Notes on a minibinder for a Methylobacteriaceae helix-turn-helix protein

The binder covered a patch of leucine, isoleucine, alanine and tryptophan side chains on the target's helices, bordered by a loop carrying aspartate and arginine. The target was the helix-turn-helix conjugative transposon-like domain-containing protein from a Methylobacteriaceae bacterium, possibly represented here by a single domain.

Target sequence: MQEASGRRRDPGPSVQRILSQQGAFGPEEIRAILTAYEAILRDLDLVRREDLATKAIARKILEFAMPGECEPARLRDLVLKWIRQ

Starting binder sequence: SEFEIFKEKAIRKWIRFLARFERILARMAARGIGSPESHRLGRVVKKLLKRLKRLLEQDESKDEEEQMEEIREVMDKIEERLEEFEEYVKRN

Computed backbone of the complex, before any changes:
Amino acid sequence: MQEASGRRRDPGPSVQRILSQQGAFGPEEIRAILTAYEAILRDLDLVRREDLATKAIARKILEFAMPGECEPARLRDLVLKWIRQ
Amino acid sequence: SEFEIFKEKAIRKWIRFLARFERILARMAARGIGSPESHRLGRVVKKLLKRLKRLLEQDESKDEEEQMEEIREVMDKIEERLEEFEEYVKRN
Repeated sequence: MQEASGRRRDPGPSVQRILSQQGAFGPEEIRAILTAYEAILRDLDLVRREDLATKAIARKILEFAMPGECEPARLRDLVLKWIRQ
Repeated sequence: SEFEIFKEKAIRKWIRFLARFERILARMAARGIGSPESHRLGRVVKKLLKRLKRLLEQDESKDEEEQMEEIREVMDKIEERLEEFEEYVKRN
């Protein structure tokens, strides 16, 4: 557990930083967003990346979630559609 | 703005390139492909993807038109090299 850099560079800093900045989401919404994020990365074979691509995915998830969509599968589908446009 | 719309489209394309690249790597691993040529092709694609990432993260760039053209050129090269890499892995 010595990944000390995890605390300084959290394992998912793009998603967590964006969520921290929003302040608009409760615990269940946050869980749904994280679930969708992980599912999307799995679908695209981008698991464990921390870069511009995953940041863009995270931001788009939040954009779709803002109107009230909190179903992880729906968020996943919306974001994958956006990517493939 | 026009540049922002272009940049969003380029980021989406880059995500698709990354996903395609990872699928080719997974296919290589599953089929036990590890030839010097497969590694060379993979390194070329990886280098271009990294260059595109840098171009997309750059915001001090002076001429938006020139930046868009550089991005288009790199994306074209990535498409070409991904195709080449994918075909090699399929045939071997």

All structures were models, and all effects on binding were predicted from them, not measured.

The 92-residue minibinder met the target mainly through its first helix, which stretched from target Trp82 and Ile83, across Ala53 and Ile57, to Leu44 and Asp45. Its second helix touched target Leu52. Each mutant was made from the best design so far, the incumbent, and compared with it.

1. Binder Leu18 was changed to Ala and Ala19 to Leu. These first-helix neighbours had rested against target Arg49 and Leu44, respectively. Predicted affinity decreased, and the starting design remained the incumbent. The mutant could not be placed reliably on the target. Shifting bulk along the helix may have removed support at one position and crowded the next, but the two effects were not separated.

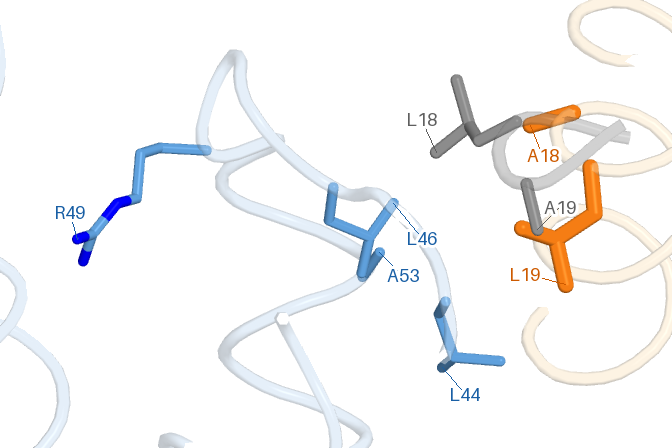
Ala19 to Leu and Leu18 to Ala near target Leu44, Leu46, Arg49 and Ala53, with old side chains gray, new ones orange and target residues blue. Each close-up shows one of several predicted models, with close polar atoms joined by dashes; some don't hold up in repeat predictions, and the text doesn't count them.

2. Binder Glu8, early in the first helix, was changed to Gln. The glutamate had lain against target Trp82 and formed a hydrogen bond with it. The mutant was predicted to bind more weakly and was dropped. No dependable binding pose emerged. Since glutamine has nearly the same shape but no charge, the carboxylate may have mattered.

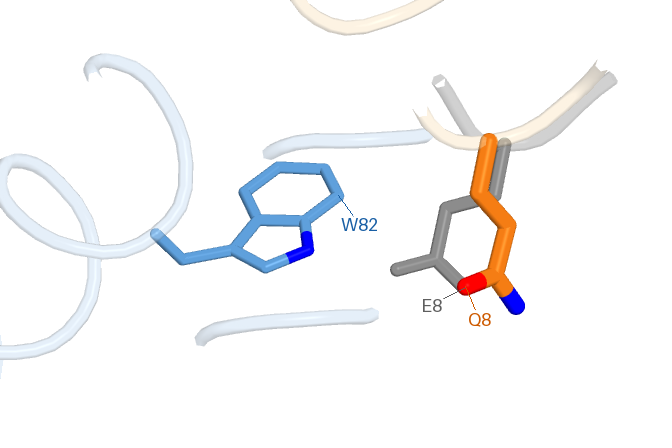
Glu8 to Gln beside target Trp82.

3. The same binder residue, the hydrogen-bond partner of target Trp82, was changed from Glu8 to Tyr. This was predicted to be deleterious, and Glu8 stayed. The binding geometry was uncertain, although a bulky, neutral ring was plausibly a poor substitute for an acidic hydrogen-bond acceptor.

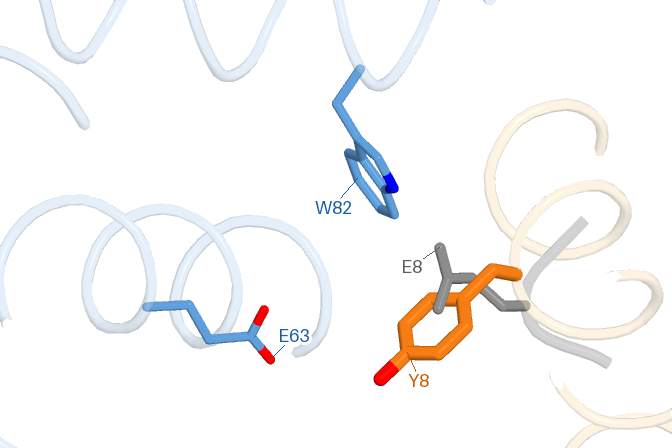
Glu8 to Tyr with target Glu63 and Trp82.

4. Binder Arg16 was changed to Lys. From the middle of the first helix, the arginine had touched target Ile83 and hydrogen-bonded to its backbone. The modelled interface deteriorated, so the change was discarded. Without a trustworthy pose, the cause could not be traced to a contact. Keeping the positive charge was evidently not enough.

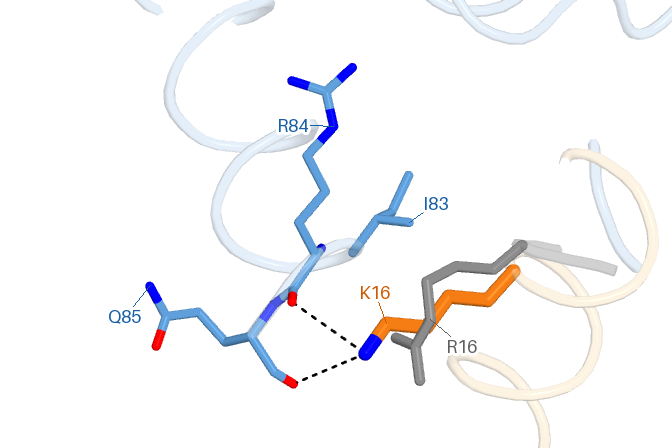
Arg16 to Lys near target Ile83, Arg84 and Gln85.

5. Binder Ile15 to Val was combined with Glu22 to Pro. The isoleucine had nestled among target Ala53, Ile57 and Ile83, while the glutamate lay against target Asp45. The pair was predicted to bind worse and was set aside. Its placement was unresolved. Valine may have filled the hydrophobic patch less completely, and proline, which lacks a backbone amide hydrogen, may have disturbed the first helix.

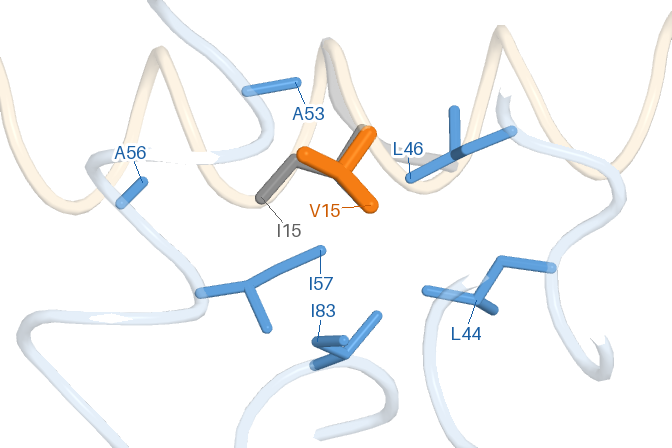
Ile15 to Val among target Leu44, Leu46, Ala53, Ala56, Ile57 and Ile83.

6. Binder Arg23 was changed to Lys and Leu56 to Thr. Arg23 had only grazed target Asp45, whereas Leu56, on the second helix, leaned on target Leu52. Predicted affinity decreased, and neither change was kept. The model offered no reliable new contacts. Replacing leucine with a shorter, polar residue less suited to a helix was one possible cause, though the lysine could have contributed.

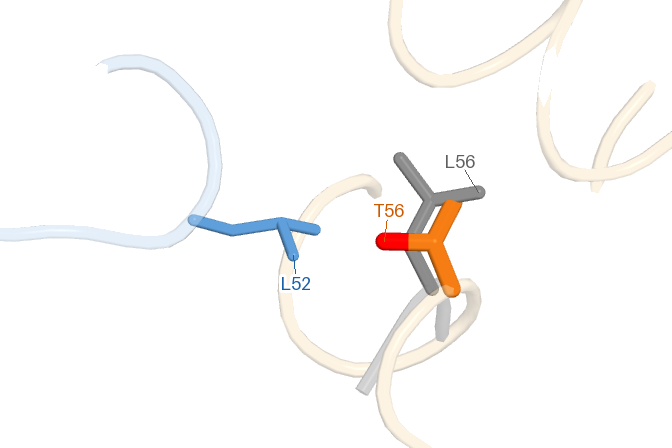
Leu56 to Thr beside target Leu52, with the mutant laid onto the earlier design's pose.

7. This mutant carried binder Ile11 to Val and Leu18 to Glu, both in the first helix. Ile11 had made marginal contact with target Ala56, and Leu18 had met target Arg49. Weaker binding was predicted, leaving the incumbent in place. Although glutamate can pair with arginine, no convincing pose supported such a salt bridge. Loss of hydrophobic surface at either position may have been responsible.

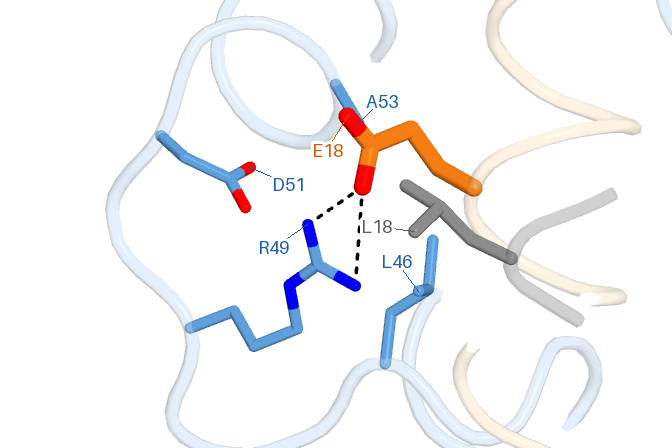
Leu18 to Glu near target Leu46, Arg49, Asp51 and Ala53.

8. Binder Glu57, a second-helix residue just within reach of target Leu52, was changed to His. The change was predicted to be deleterious and was rejected. The mutant had no well-defined position on the target, and the faint original contact did little to explain why.

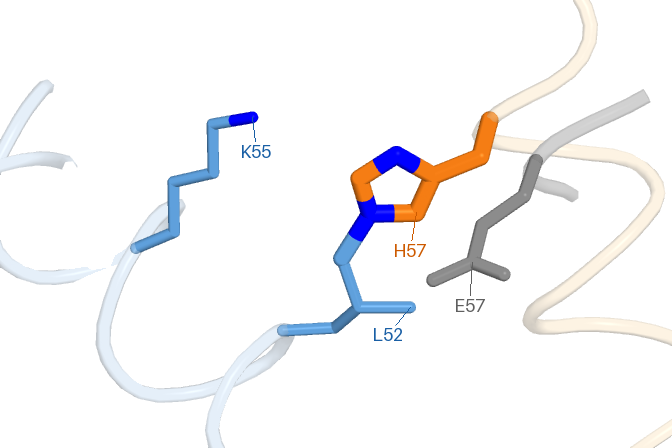
Glu57 to His near target Leu52 and Lys55.

9. Binder Glu57 to Val put a hydrophobic side chain at the same light contact with target Leu52. The modelled interface deteriorated, and the starting design still stood. New contacts could not be assigned with confidence. Both valine and histidine remove a negative charge and favor helices less than glutamate does, so either property might have mattered.

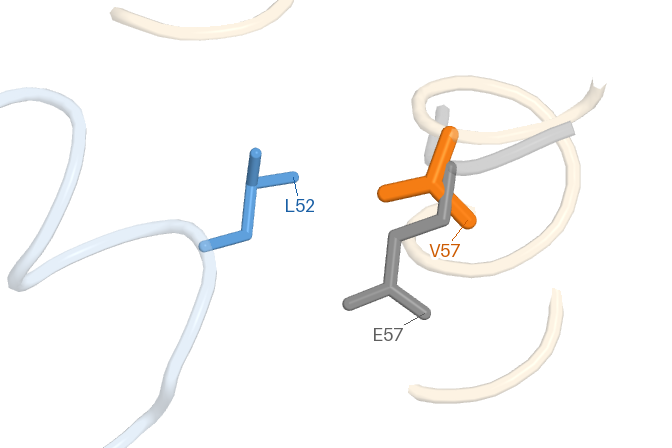
Glu57 to Val beside target Leu52.

10. Binder Trp14 was changed to His and Ala19 to Ser. On the first helix, the tryptophan had covered target Leu52 and Ala53, and the alanine had touched target Leu44. Predicted affinity increased greatly, and this mutant became the incumbent. Ser19 kept the contact with Leu44 and added a hydrogen bond to its backbone, while His14 only brushed Leu52 and Ala53. Binder Arg23 now lay against target Asp45, formed a salt bridge with it and hydrogen-bonded to the backbone of target Asp43. Binder Leu18 lost its contact with target Arg49. The small hydroxyl and the reduced bulk may have helped the helix settle beside the acidic loop, but neither change could be credited alone.

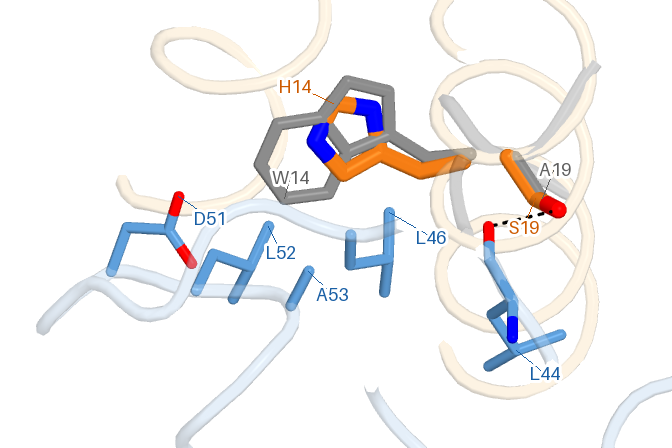
Ala19 to Ser and Trp14 to His with target Leu44, Leu46, Asp51, Leu52 and Ala53.

11. In the new incumbent, binder Ile15 was changed to Ala and Arg16 to Tyr. Ile15 had occupied the patch formed by target Ala53, Ile57 and Ile83, and Arg16 had hydrogen-bonded to the Ile83 backbone. The mutant was predicted to bind worse and was not retained. It adopted a different pose, in which neither new residue held a steady contact. Removing most of the central hydrophobic side chain was a plausible cause, although the tyrosine was not tested separately.

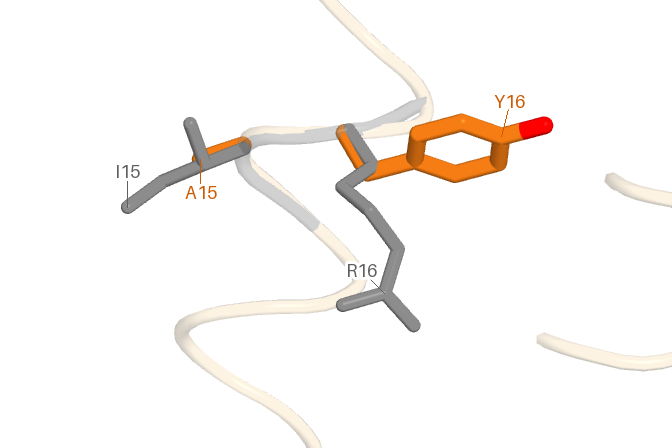
Ile15 to Ala and Arg16 to Tyr, with the old binder laid onto the new pose and no target residue close enough to draw.

12. Binder Arg23 to Tyr was paired with Leu56 to His. Arg23 had supplied the salt bridge to target Asp45 and the hydrogen bond to the Asp43 backbone, while Leu56 touched target Leu52. Together the changes were predicted to be deleterious, and both were dropped. Tyr23 scarcely reached Asp45. His56 still met Leu52, but binder Lys53 no longer did. The cost may have come from the lost polar contacts, poorer coverage of Leu52, or both.

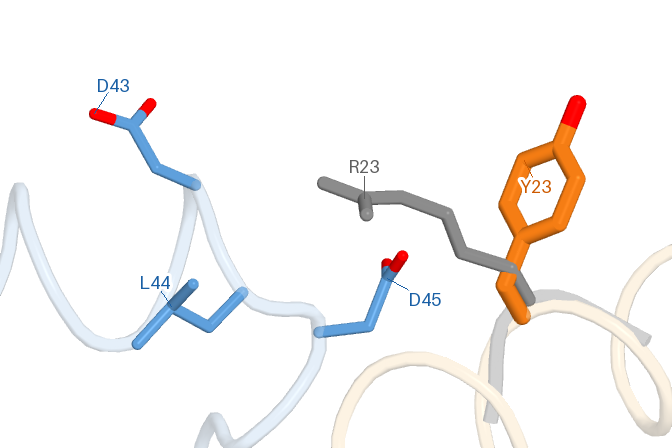
Arg23 to Tyr near target Asp43, Leu44 and Asp45.

13. Binder Glu8 was changed to Asp and Arg23 to Met. These residues had held opposite ends of the site, at target Trp82 and at target Asp43 and Asp45. The combination was predicted to be neutral, so the incumbent stayed. Asp8 kept a hydrogen bond to Trp82 without lying against it, and Met23 traded polar interactions for packing against target Leu44 and Asp45. Binder Arg16 gained a hydrogen bond to the backbone of target Gln85, binder Leu18 returned to target Arg49, and binder Arg12 lost its bond to the Trp82 backbone. These gains and losses may have cancelled.

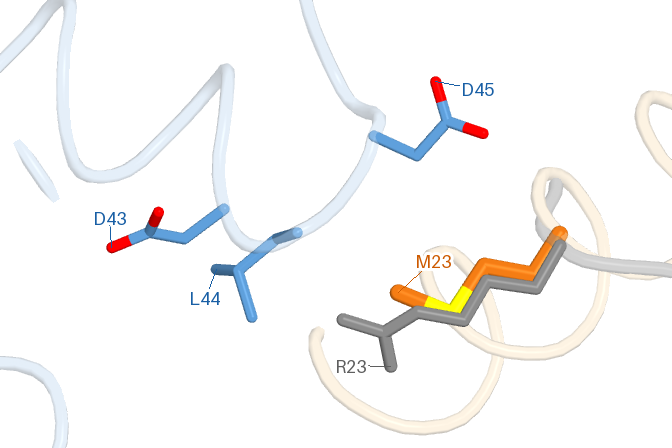
Arg23 to Met near target Asp43, Leu44 and Asp45.

14. Binder His14 was changed to Asn and Leu18 to Trp. Both had made only light contacts, His14 with target Leu52 and Ala53, and Leu18 with target Leu46 and Ala53. Predicted affinity decreased sharply, and the mutant was discarded. The binder shifted to another pose, where Asn14 had no consistent partner and Trp18 just reached target Arg59. The large indole may not have fitted the earlier arrangement, though an effect of the asparagine could not be excluded.

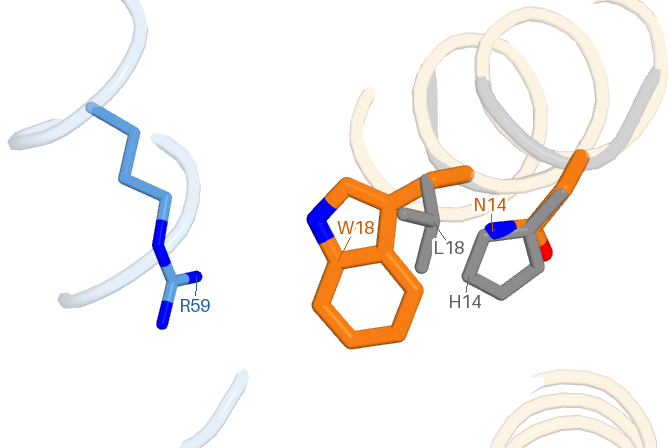
Leu18 to Trp and His14 to Asn with target Arg59, the old binder laid onto the new pose.

15. Binder Glu22, which lay against Asp45 in the target's loop, was changed to Met. The mutant was predicted to bind far more weakly, and Glu22 was retained. Methionine also touched Asp45, so the contacts did not explain the loss. One possibility was that the glutamate's charge suited the wider loop, which includes target Arg49.

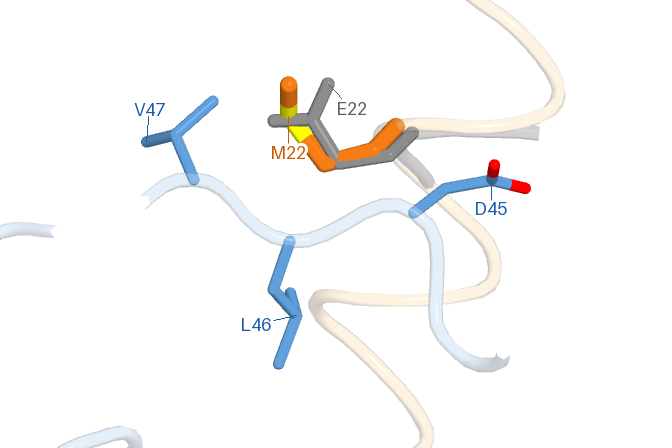
Glu22 to Met beside target Asp45, Leu46 and Val47.

16. On the second helix, binder Lys53 was changed to Glu. The lysine had rested on target Leu52. The modelled interface improved, making this the incumbent, with His14 and Ser19 carried along. Glu53 preserved the contact with Leu52 and added a hydrogen bond to its backbone, despite lying near the like charge of target Asp51. A carboxylate can accept a hydrogen bond from a backbone amide, as lysine's side chain cannot, and that gain probably outweighed the repulsion.

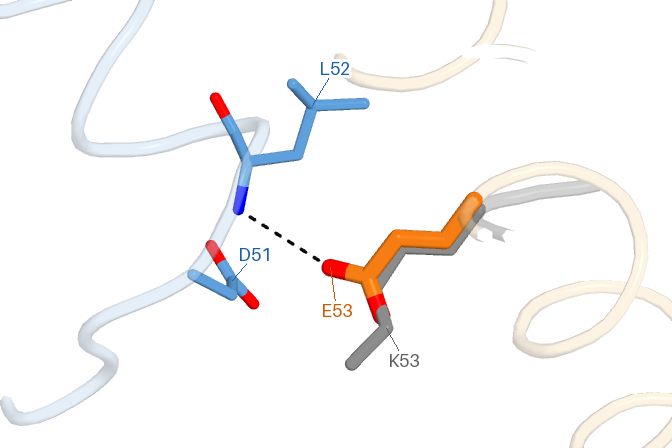
Lys53 to Glu beside target Asp51 and Leu52.

17. Binder Arg12 was changed to Val. This first-helix arginine had lain across target Trp82 and Ile83 and hydrogen-bonded to the Trp82 backbone. Predicted affinity was essentially unchanged, and the change was not adopted. Val12 touched both residues without the hydrogen bond. Binder Glu8 stopped packing against Trp82 but gained a salt bridge to target Lys60. Nonpolar contact may have sufficed at position 12, or the new bridge may have compensated.

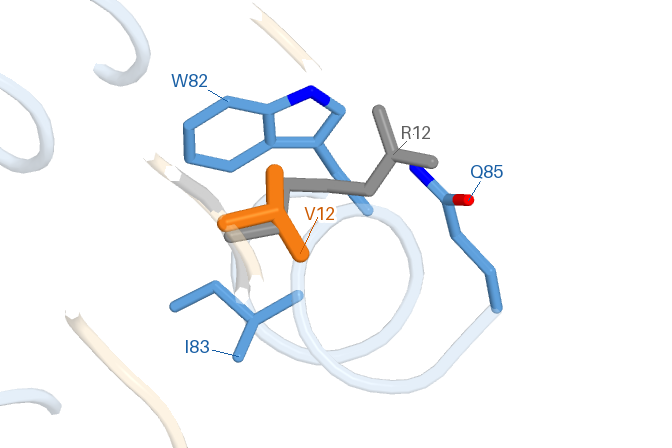
Arg12 to Val near target Trp82, Ile83 and Gln85.

18. Binder His14 to Phe was combined with Tyr88 to Glu. His14 had skimmed target Leu52 and Ala53, while Tyr88, on the third helix, had no lasting contact with the target. The mutant was predicted to bind about as well as the incumbent, which was kept. Phe14 sat more fully against Leu52 and Ala53, and Glu88 stayed out of the interface. Extra packing at position 14 apparently added little, unless the other change offset it.

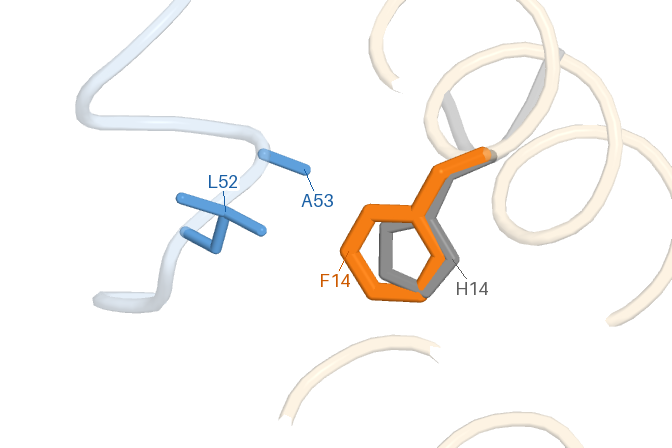
His14 to Phe beside target Leu52 and Ala53.

19. Binder Arg16 was changed to Met. The arginine had touched target Ile83 and hydrogen-bonded to the backbones of Ile83 and Gln85. The change was predicted to be neutral and was not carried forward. Met16 kept only the packing against Ile83, and binder Glu57 lost its contact with target Leu52. The hydrogen bonds therefore seemed dispensable in this design. Lysine had fared worse at this position, but in the starting design, so the two replacements were not directly comparable.

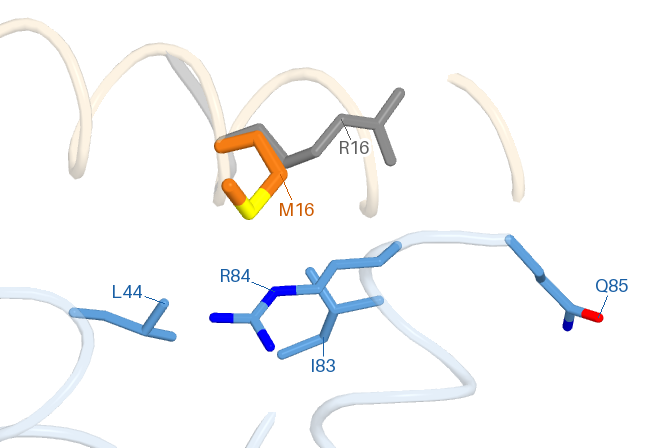
Arg16 to Met near target Leu44, Ile83, Arg84 and Gln85.

The best design overall was mutant 16, which carried Trp14 to His, Ala19 to Ser and Lys53 to Glu. It was predicted to bind far better than the starting design, and its interface was modelled with confidence.

Final binder sequence: SEFEIFKEKAIRKHIRFLSRFERILARMAARGIGSPESHRLGRVVKKLLKRLERLLEQDESKDEEEQMEEIREVMDKIEERLEEFEEYVKRN

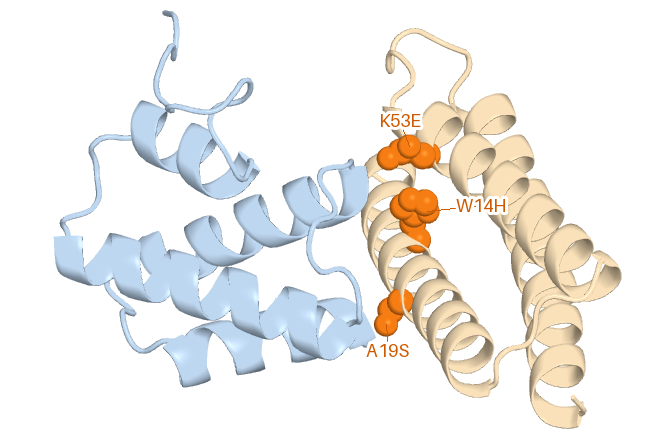
The final complex, with the target pale blue, the binder pale orange and the side chains that differ from the start as orange spheres.

The predictions favored a helix with a hydrophobic centre and polar contacts on either side. Binder Ile15 formed that centre against target Ala53, Ile57, Trp82 and Ile83, and both mutants that shortened it, each with a second change, fared worse. Beside target Trp82, an acid was preferred at binder position 8. Binder positions 12 and 16 tolerated valine and methionine, respectively, which preserved contact with target Ile83.

Toward the target's loop, the models favored a small hydroxyl at binder position 19, bonded to the backbone of target Leu44, together with a ring smaller than tryptophan at position 14. Binder Glu22, which formed a salt bridge with target Arg49 in the final model, was particularly worth preserving. Binder Arg23 paired with target Asp45, although methionine was tolerated alongside Asp8. Around target Leu52, the preferred second helix offered a hydrogen-bond acceptor at Glu53, hydrophobic contact from Leu56, and glutamate at position 57.

The predictions argued against glutamine or tyrosine at binder position 8, lysine at 16, methionine at 22, and histidine or valine at 57. Proline at 22 and replacements of binder Leu18 or Leu56 were also disfavored, though that evidence came only from paired changes.